Researcher: The target is the glycine cleavage system transcriptional repressor, or possibly one domain of it. Its sequence is MSQYLVITAVGTDRPGISNKVTRLVTESSCNIVDSRIASFGNEFTLIMLLSGTANAISRIENTLPLLGQQHDLITMMKRTSPHQEKDIFYTIDAFIESEDRPGLTEKFTDFLANRDIDLKTLSAQTLKKSENQNTFQIQITAEIFKECHIIEIQEEFESLCASLNVSGKINFYKN

The starting design is a 65-residue minibinder: MFLRFEIRTAEDYARARRELRRAARRGELFAVTFRFHNDGEDSERQADLFEEAHDALRESRERRR

Predicted starting complex, target first:
Amino acid sequence: MSQYLVITAVGTDRPGISNKVTRLVTESSCNIVDSRIASFGNEFTLIMLLSGTANAISRIENTLPLLGQQHDLITMMKRTSPHQEKDIFYTIDAFIESEDRPGLTEKFTDFLANRDIDLKTLSAQTLKKSENQNTFQIQITAEIFKECHIIEIQEEFESLCASLNVSGKINFYKN
Amino acid sequence: MFLRFEIRTAEDYARARRELRRAARRGELFAVTFRFHNDGEDSERQADLFEEAHDALRESRERRR
């Protein structure tokens, strides 16, 4: 019977730091079910959903905190169960771009929530375009678990972008 | 750029590696997400790919400086 553990680590990014975590996972004979790694300024983050035997998961639980102390990583762990898979009707990719505008993320997460669209990932970053010009970007992935009117959703998304005076693109993929 | 990979076969690992290298050279990569469907038959291969994603993120950040 497989057991499941979510782990996360955050710390100052440097060469080989992710290897410390992945080696621990490999040495414990855990399987990586889902994972994400990202950069935020000079920091990196990782999140992994691991599966394994009770003994394998226990080895992670007993060793990850020490690894964090040794390498100045903030770590967290939580026992969990696999998410029960639902039939996905559509997958969404959305990309929003704007010049230096705070508060946009909440507008788009509200847009999704009001339509029962399940947010999967949301990432935001600022790119320097020129000396005095920055571009703010939001990338979203999401899933729809029921039949819906995607043309209406697309039109509403475009209307939201127009009302906020931002550039936006949304794509739907049938599953 | 944020890349998401569904990993089911050996070809998926190879494709992910190529896309990671491309994104890193362009300086466009900020995050990588993997979903592994192979039930842990090769945890070393998973770890290797994850480490390559980290390297790609670092290269991408260096190119943006």

Where does it sit?

Modeller: Along an exposed strand of the target and the helix beside it. The binder's second strand pairs with the backbone of target residues V33 to S39. The binder's second helix lays F50 against target T22, I37, L46 and M48, then runs past the loop containing D13. All structures and binding effects here are computed estimates that only experiments could confirm.

Researcher: Take A31G/R58K. In the binder's second strand, A31 rests on target A38. R58, in its second helix, lies against target D13, R14 and P15 and forms a salt bridge with D13.

Modeller: This variant ranks worse than the parent sequence, the best design so far, and is dropped. G31 only grazes the target, and K58 touches D13 without the salt bridge. Glycine may loosen the strand and lysine may fit the loop less well, but their effects can't be separated.

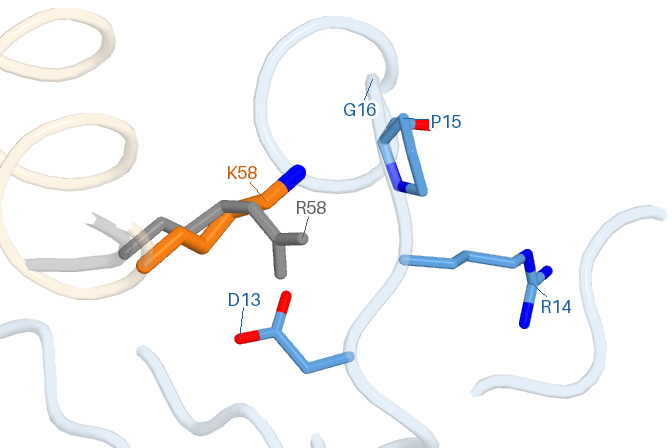
R58K beside target D13, R14, P15 and G16, with the old side chain gray, the new one orange and target residues blue. Dashes in these pictures mark polar contacts in a single prediction; the text goes by what most predictions agree on, which may be fewer bonds.

Researcher: What about A31M/R61Q? A31 touches target A38, while R61 makes a salt bridge with D13 and a hydrogen bond to the G41 backbone.

Modeller: The ranking hardly moves, so the parent sequence stays. M31 reaches target R36 as well as A38, and Q61 keeps only the bond to G41. Either both mutations matter little or they offset each other.

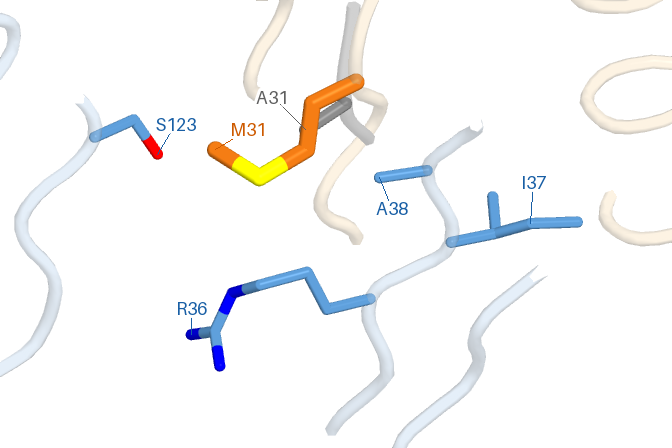
A31M with target R36, I37, A38 and S123.

Researcher: F30D changes a binder loop residue that shares a backbone hydrogen bond with target S39 and leans on Q125 and L127.

Modeller: It is computed to be neutral and isn't kept. Aspartate retains the backbone bond and loses the other contacts, which suggests the ring contributes little.

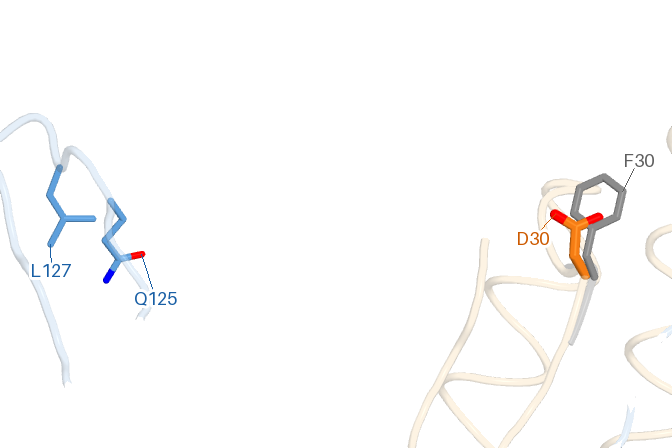
F30D near target Q125 and L127.

Researcher: And A47L? This alanine in the second helix only brushes target T22 and T26.

Modeller: A predicted loss. Leucine does pack against both threonines, but the hydrogen bonds from binder G40 and Q46 to target N31 disappear, as does the one from Q46 to the I32 backbone. The extra bulk may shift how the helix sits, so alanine stays.

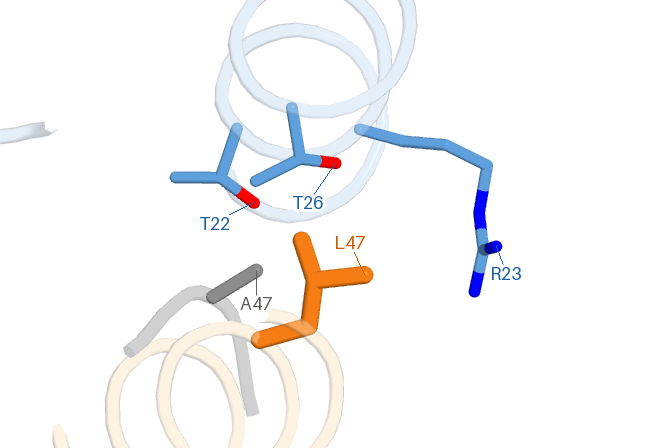
A47L facing target T22, R23 and T26.

Researcher: A turn further along is E51D. The glutamate touches target N19 and hydrogen-bonds to T22.

Modeller: That ranks better and becomes the parent sequence. D51 hydrogen-bonds to the side chains of target S18, N19 and T22 and to the N19 backbone, while binder A47 settles against T22. Being one carbon shorter probably puts the carboxylate at the right distance from this polar patch.

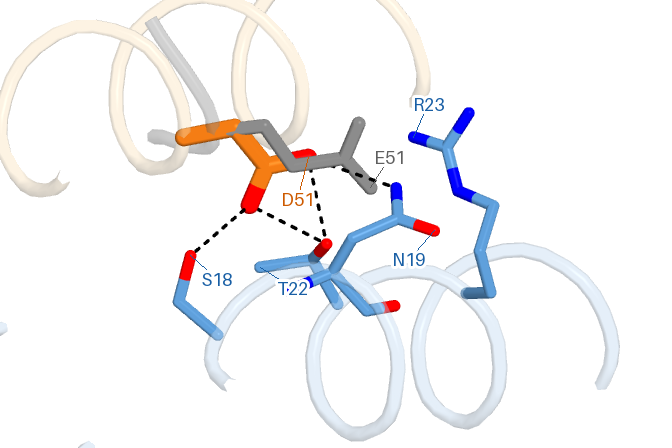
E51D with target S18, N19, T22 and R23.

Researcher: How does E6N/F34I fare? E6, in the first strand, has no lasting target contact. F34, in the second, pairs with the backbone of target S35.

Modeller: The pair is computed to be favorable, and both are carried forward. N6 also makes no steady contact, while I34 keeps the pairing and adds a hydrogen bond from its backbone to S35. Isoleucine's branched side chain suits strands and may steady this edge, though neither mutation is tested alone.

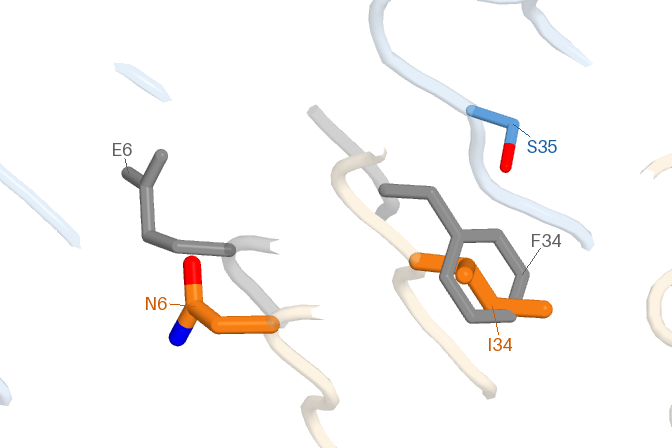
F34I and E6N, with target S35.

Researcher: Consider T33R/Q46N. Strand residue T33 skims target D34, S35 and R36. Helix residue Q46 lies against target I32 and hydrogen-bonds to its backbone.

Modeller: Together they give a predicted gain and join the parent sequence. R33 forms a salt bridge with target D34 and packs against R36 despite their like charges. N46 has no stable target contact, and binder F2 and F30 lose some packing. The salt bridge could help, but this variant can't assign the credit.

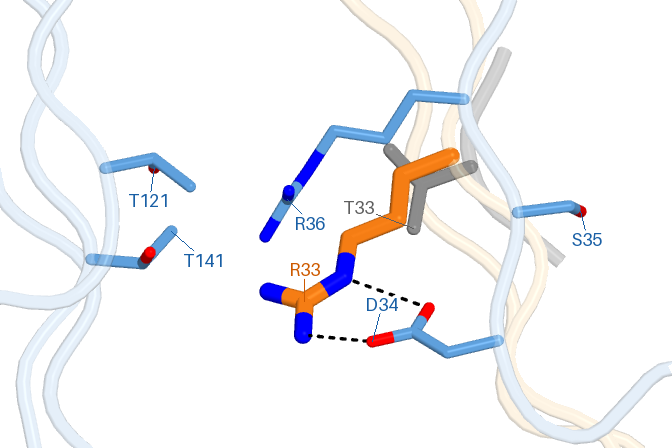
T33R among target D34, S35, R36, T121 and T141.

Researcher: What does F30I do, now that F30 makes only its backbone bond to target S39?

Modeller: The ranking is essentially unchanged, and phenylalanine stays. The bond persists, and binder R35 picks up a salt bridge with target D87. As with aspartate, the side chain at 30 seems to matter little.

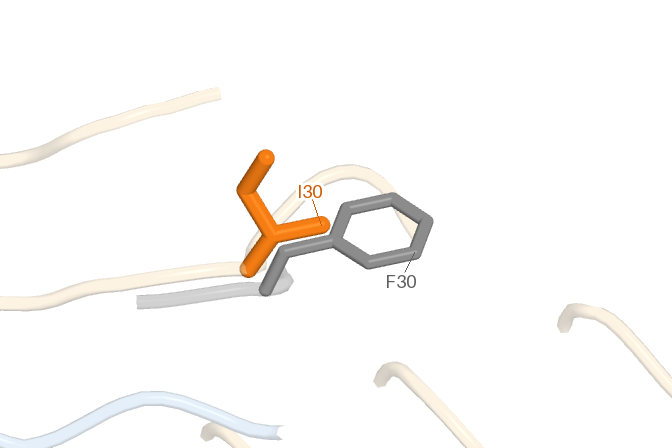
F30I, with no target residue close enough to be drawn.

Researcher: Then F30L/R33A alters that same S39 partner, along with the arginine that bridges to target D34 and touches R36.

Modeller: There is no clear predicted gain or loss, so neither is adopted. L30 makes only glancing contact, and A33 still touches R36 without the salt bridge. That bridge therefore looks dispensable, and it may not explain the gain from T33R/Q46N.

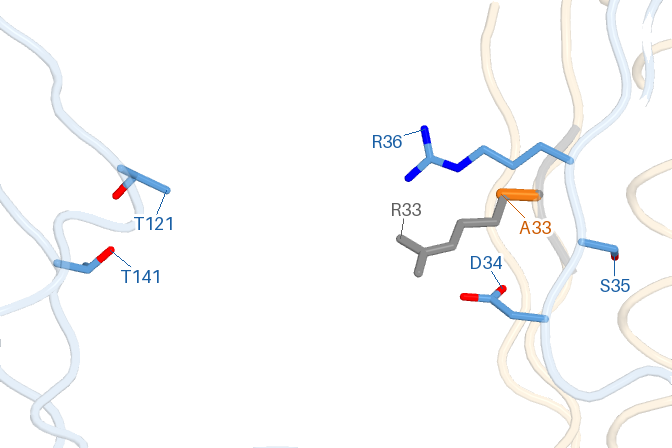
R33A among target D34, S35, R36, T121 and T141.

Researcher: H54Q/R61K is in the second helix. H54 hydrogen-bonds to target D13 and S18 and packs against S18 and I37. R61 engages D13 and the G41 backbone.

Modeller: This is computed to be unfavorable and is set aside. Q54 keeps the bond to D13 and reaches F44, but loses the bond to S18. K61 holds only G41. Since R61 also lost D13 in the neutral A31M/R61Q variant, histidine's removal is the likelier cause, though that is an inference.

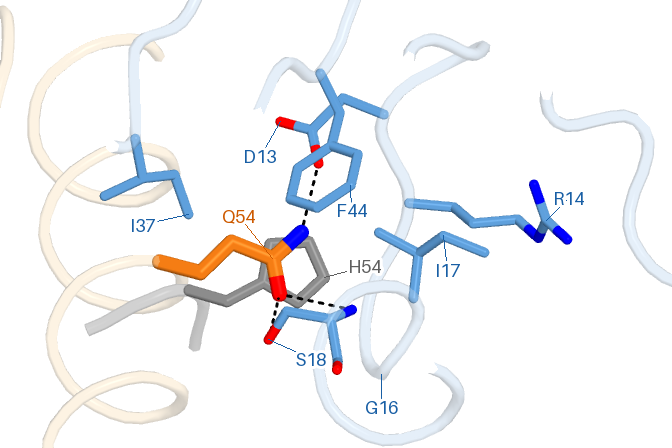
H54Q with target D13, R14, G16, I17, S18, I37 and F44.

Researcher: D51N removes the charge from the residue bonded to target S18, N19 and T22.

Modeller: It ranks level with the parent sequence, which keeps aspartate. Asparagine makes the same contacts, so length and hydrogen bonding appear to count for more than charge.

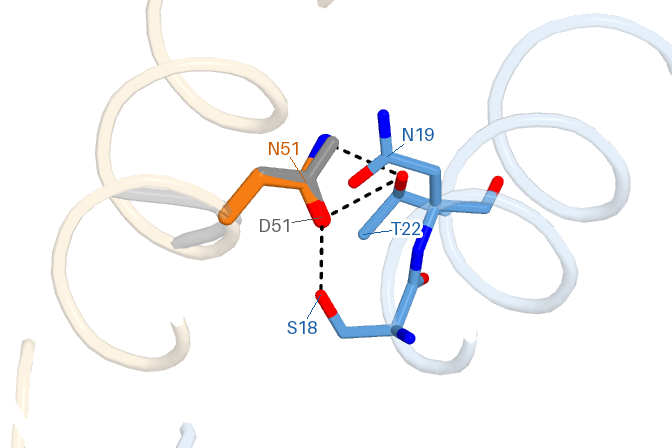
D51N with target S18, N19 and T22.

Researcher: And D39H, at a binder loop residue that hardly reaches target N31?

Modeller: No appreciable change is predicted, and it isn't retained. Histidine is just as marginal to the interface, which probably explains the indifference.

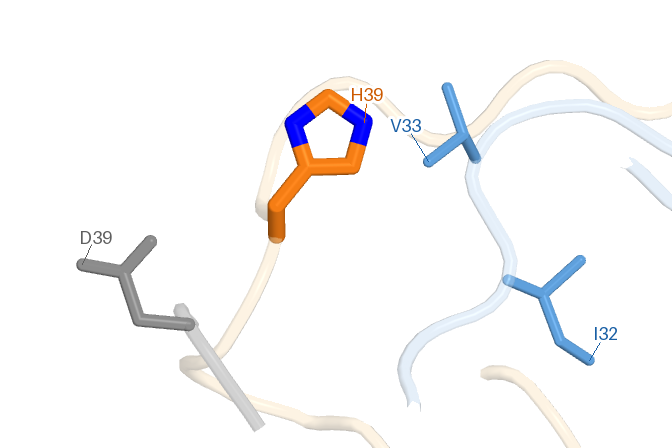
D39H near target I32 and V33.

Researcher: What happens with R33K/D51Y? R33 contacts target D34 and R36, and D51 bonds to S18, N19 and T22.

Modeller: The variant ranks far worse and is discarded. K33 loses the salt bridge. Y51 rests on target G16 and N19 with none of aspartate's hydrogen bonds, and binder F50 loses contact with S18. Because R33 could be replaced in F30L/R33A, I suspect the tyrosine, which seems too large for this patch.

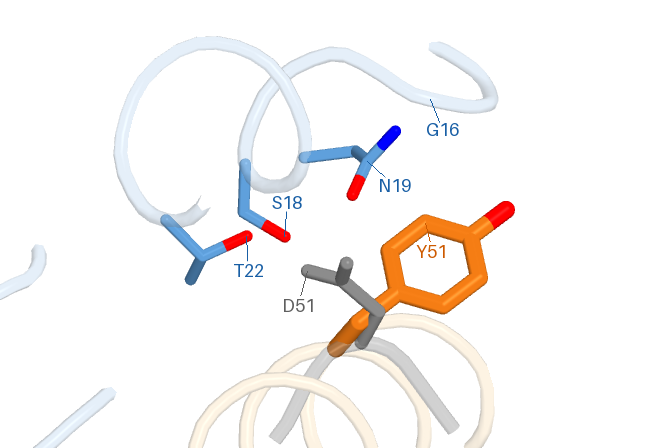
D51Y with target G16, S18, N19 and T22.

Researcher: In R35Q/L57M, strand residue R35 starts with a salt bridge to target D34, and helix residue L57 packs against I37 and A38.

Modeller: The computed effect is negligible, leaving the parent sequence in place. Q35 still touches D34 without the charge pairing. M57 keeps leucine's contacts and adds S39, so another flexible hydrophobic side chain seems acceptable there.

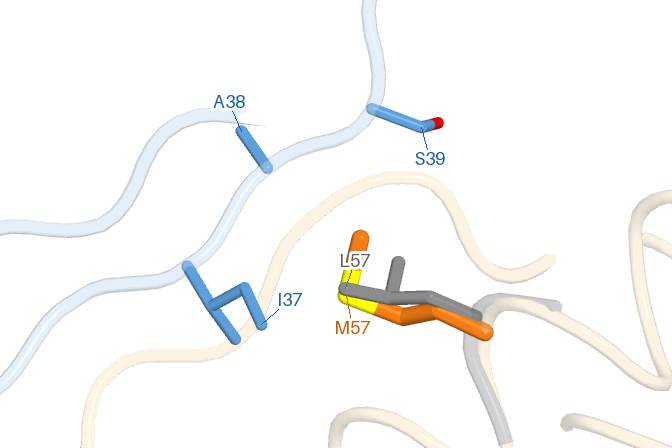
L57M against target I37, A38 and S39.

Researcher: How about F2S/I34K? F2, in the first strand, sits on target S123, and I34 hydrogen-bonds through its backbone to S35.

Modeller: That brings a large predicted loss, and both are rejected. S2 scarcely reaches the target, while K34 keeps the strand pairing but loses the additional bond to S35. Replacing two hydrophobic residues with polar ones could also weaken the binder's own fold. Either mutation might be responsible.

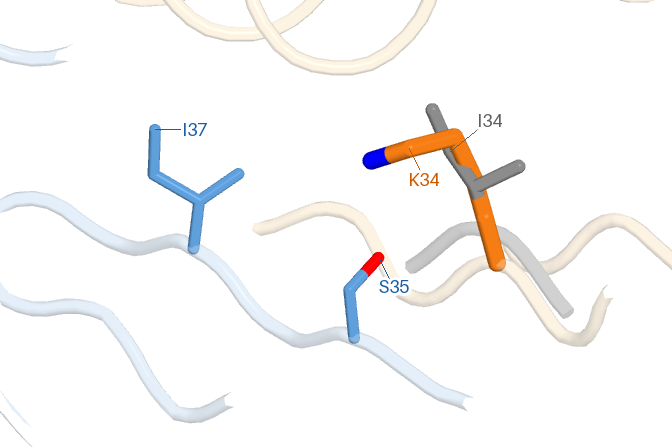
I34K beside target S35 and I37.

Researcher: V32E changes the strand residue that pairs with the backbone of target I37.

Modeller: It ranks worse, so valine remains. The pairing survives and E32 even packs against I37, so the contacts alone don't explain the result. Plausibly a charge is costly beside that hydrophobic side chain, and glutamate also favors strands less than valine does.

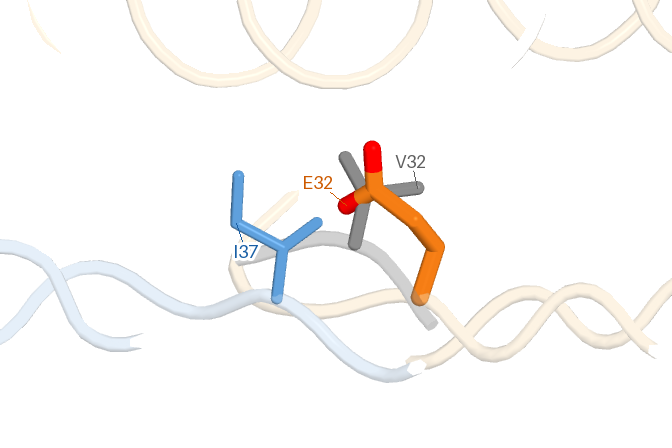
V32E beside target I37.

Researcher: D39E lengthens the loop aspartate that just brushes target N31.

Modeller: The ranking stays about the same, and so does the parent sequence. E39 remains on the fringe, as histidine did, and a new contact between binder F2 and target Q139 brings no evident benefit.

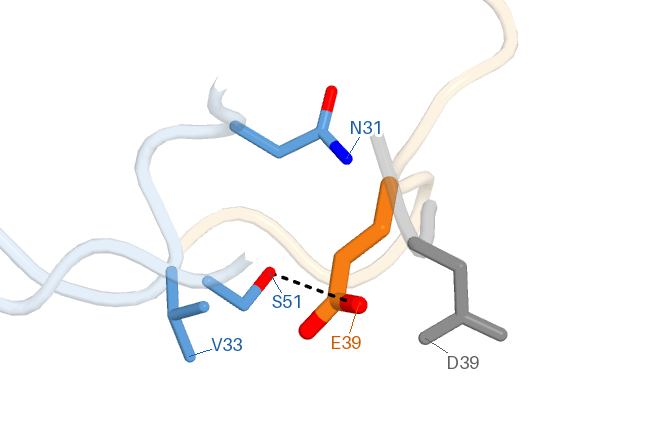
D39E near target N31, V33 and S51.

Researcher: And S43Y/D51Y? In the second helix, S43 lightly touches target T26, C30 and N31, while D51 bonds to S18, N19 and T22.

Modeller: This is computed to be strongly unfavorable and isn't kept. Y43 packs against target T26, S29 and N31 and bonds to the S29 backbone, but Y51 again forfeits aspartate's hydrogen bonds. Both variants containing D51Y fall sharply, which points to that mutation, although it never appears alone.

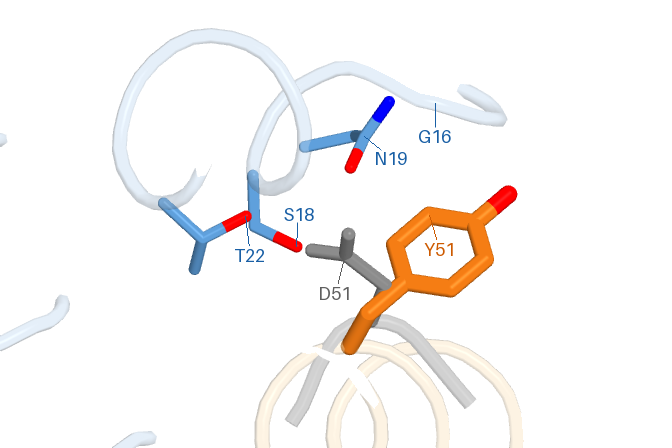
D51Y in this variant, with target G16, S18, N19 and T22.

Researcher: Which design comes out best overall?

Modeller: The one carrying E6N/T33R/F34I/Q46N/E51D. It ranks far better than the start, and its interface is predicted with confidence. Its sequence is MFLRFNIRTAEDYARARRELRRAARRGELFAVRIRFHNDGEDSERNADLFDEAHDALRESRERRR

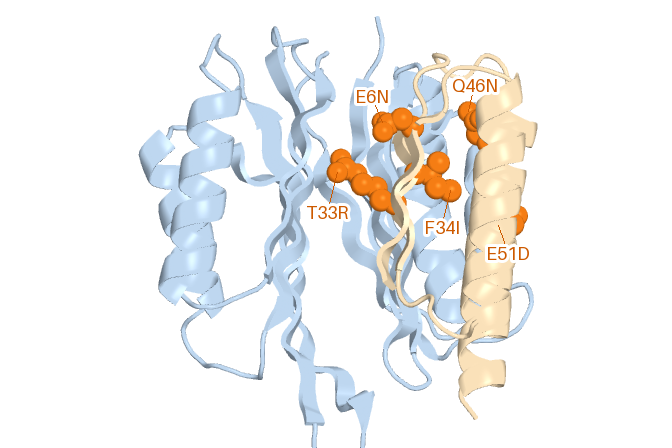
The whole final complex, with the target pale blue, the binder pale orange and side chains that differ from the start as orange spheres.

Researcher: So what does this target want from a binder?

Modeller: The predictions favor a strand that pairs with target V33 to S39, with hydrophobic, branched side chains at binder positions 32 and 34. Beside it, they favor a helix with a small residue at 47 and a short hydrogen-bonding one, aspartate or asparagine, at 51 to meet target S18, N19 and T22. That helix also supplies F50, never varied, to the hydrophobic patch, and leucine or methionine at 57 against I37 and A38. H54 and R58 at the target's D13 loop look worth keeping, as does F2, though the evidence comes from paired mutations.

Binder positions 30 and 39 appear tolerant, and the salt bridges to target D34 seem individually optional. The predictions argue against bulk at 47, tyrosine at 51 and glutamate at 32, and less certainly against glycine at 31 and lysine at 34.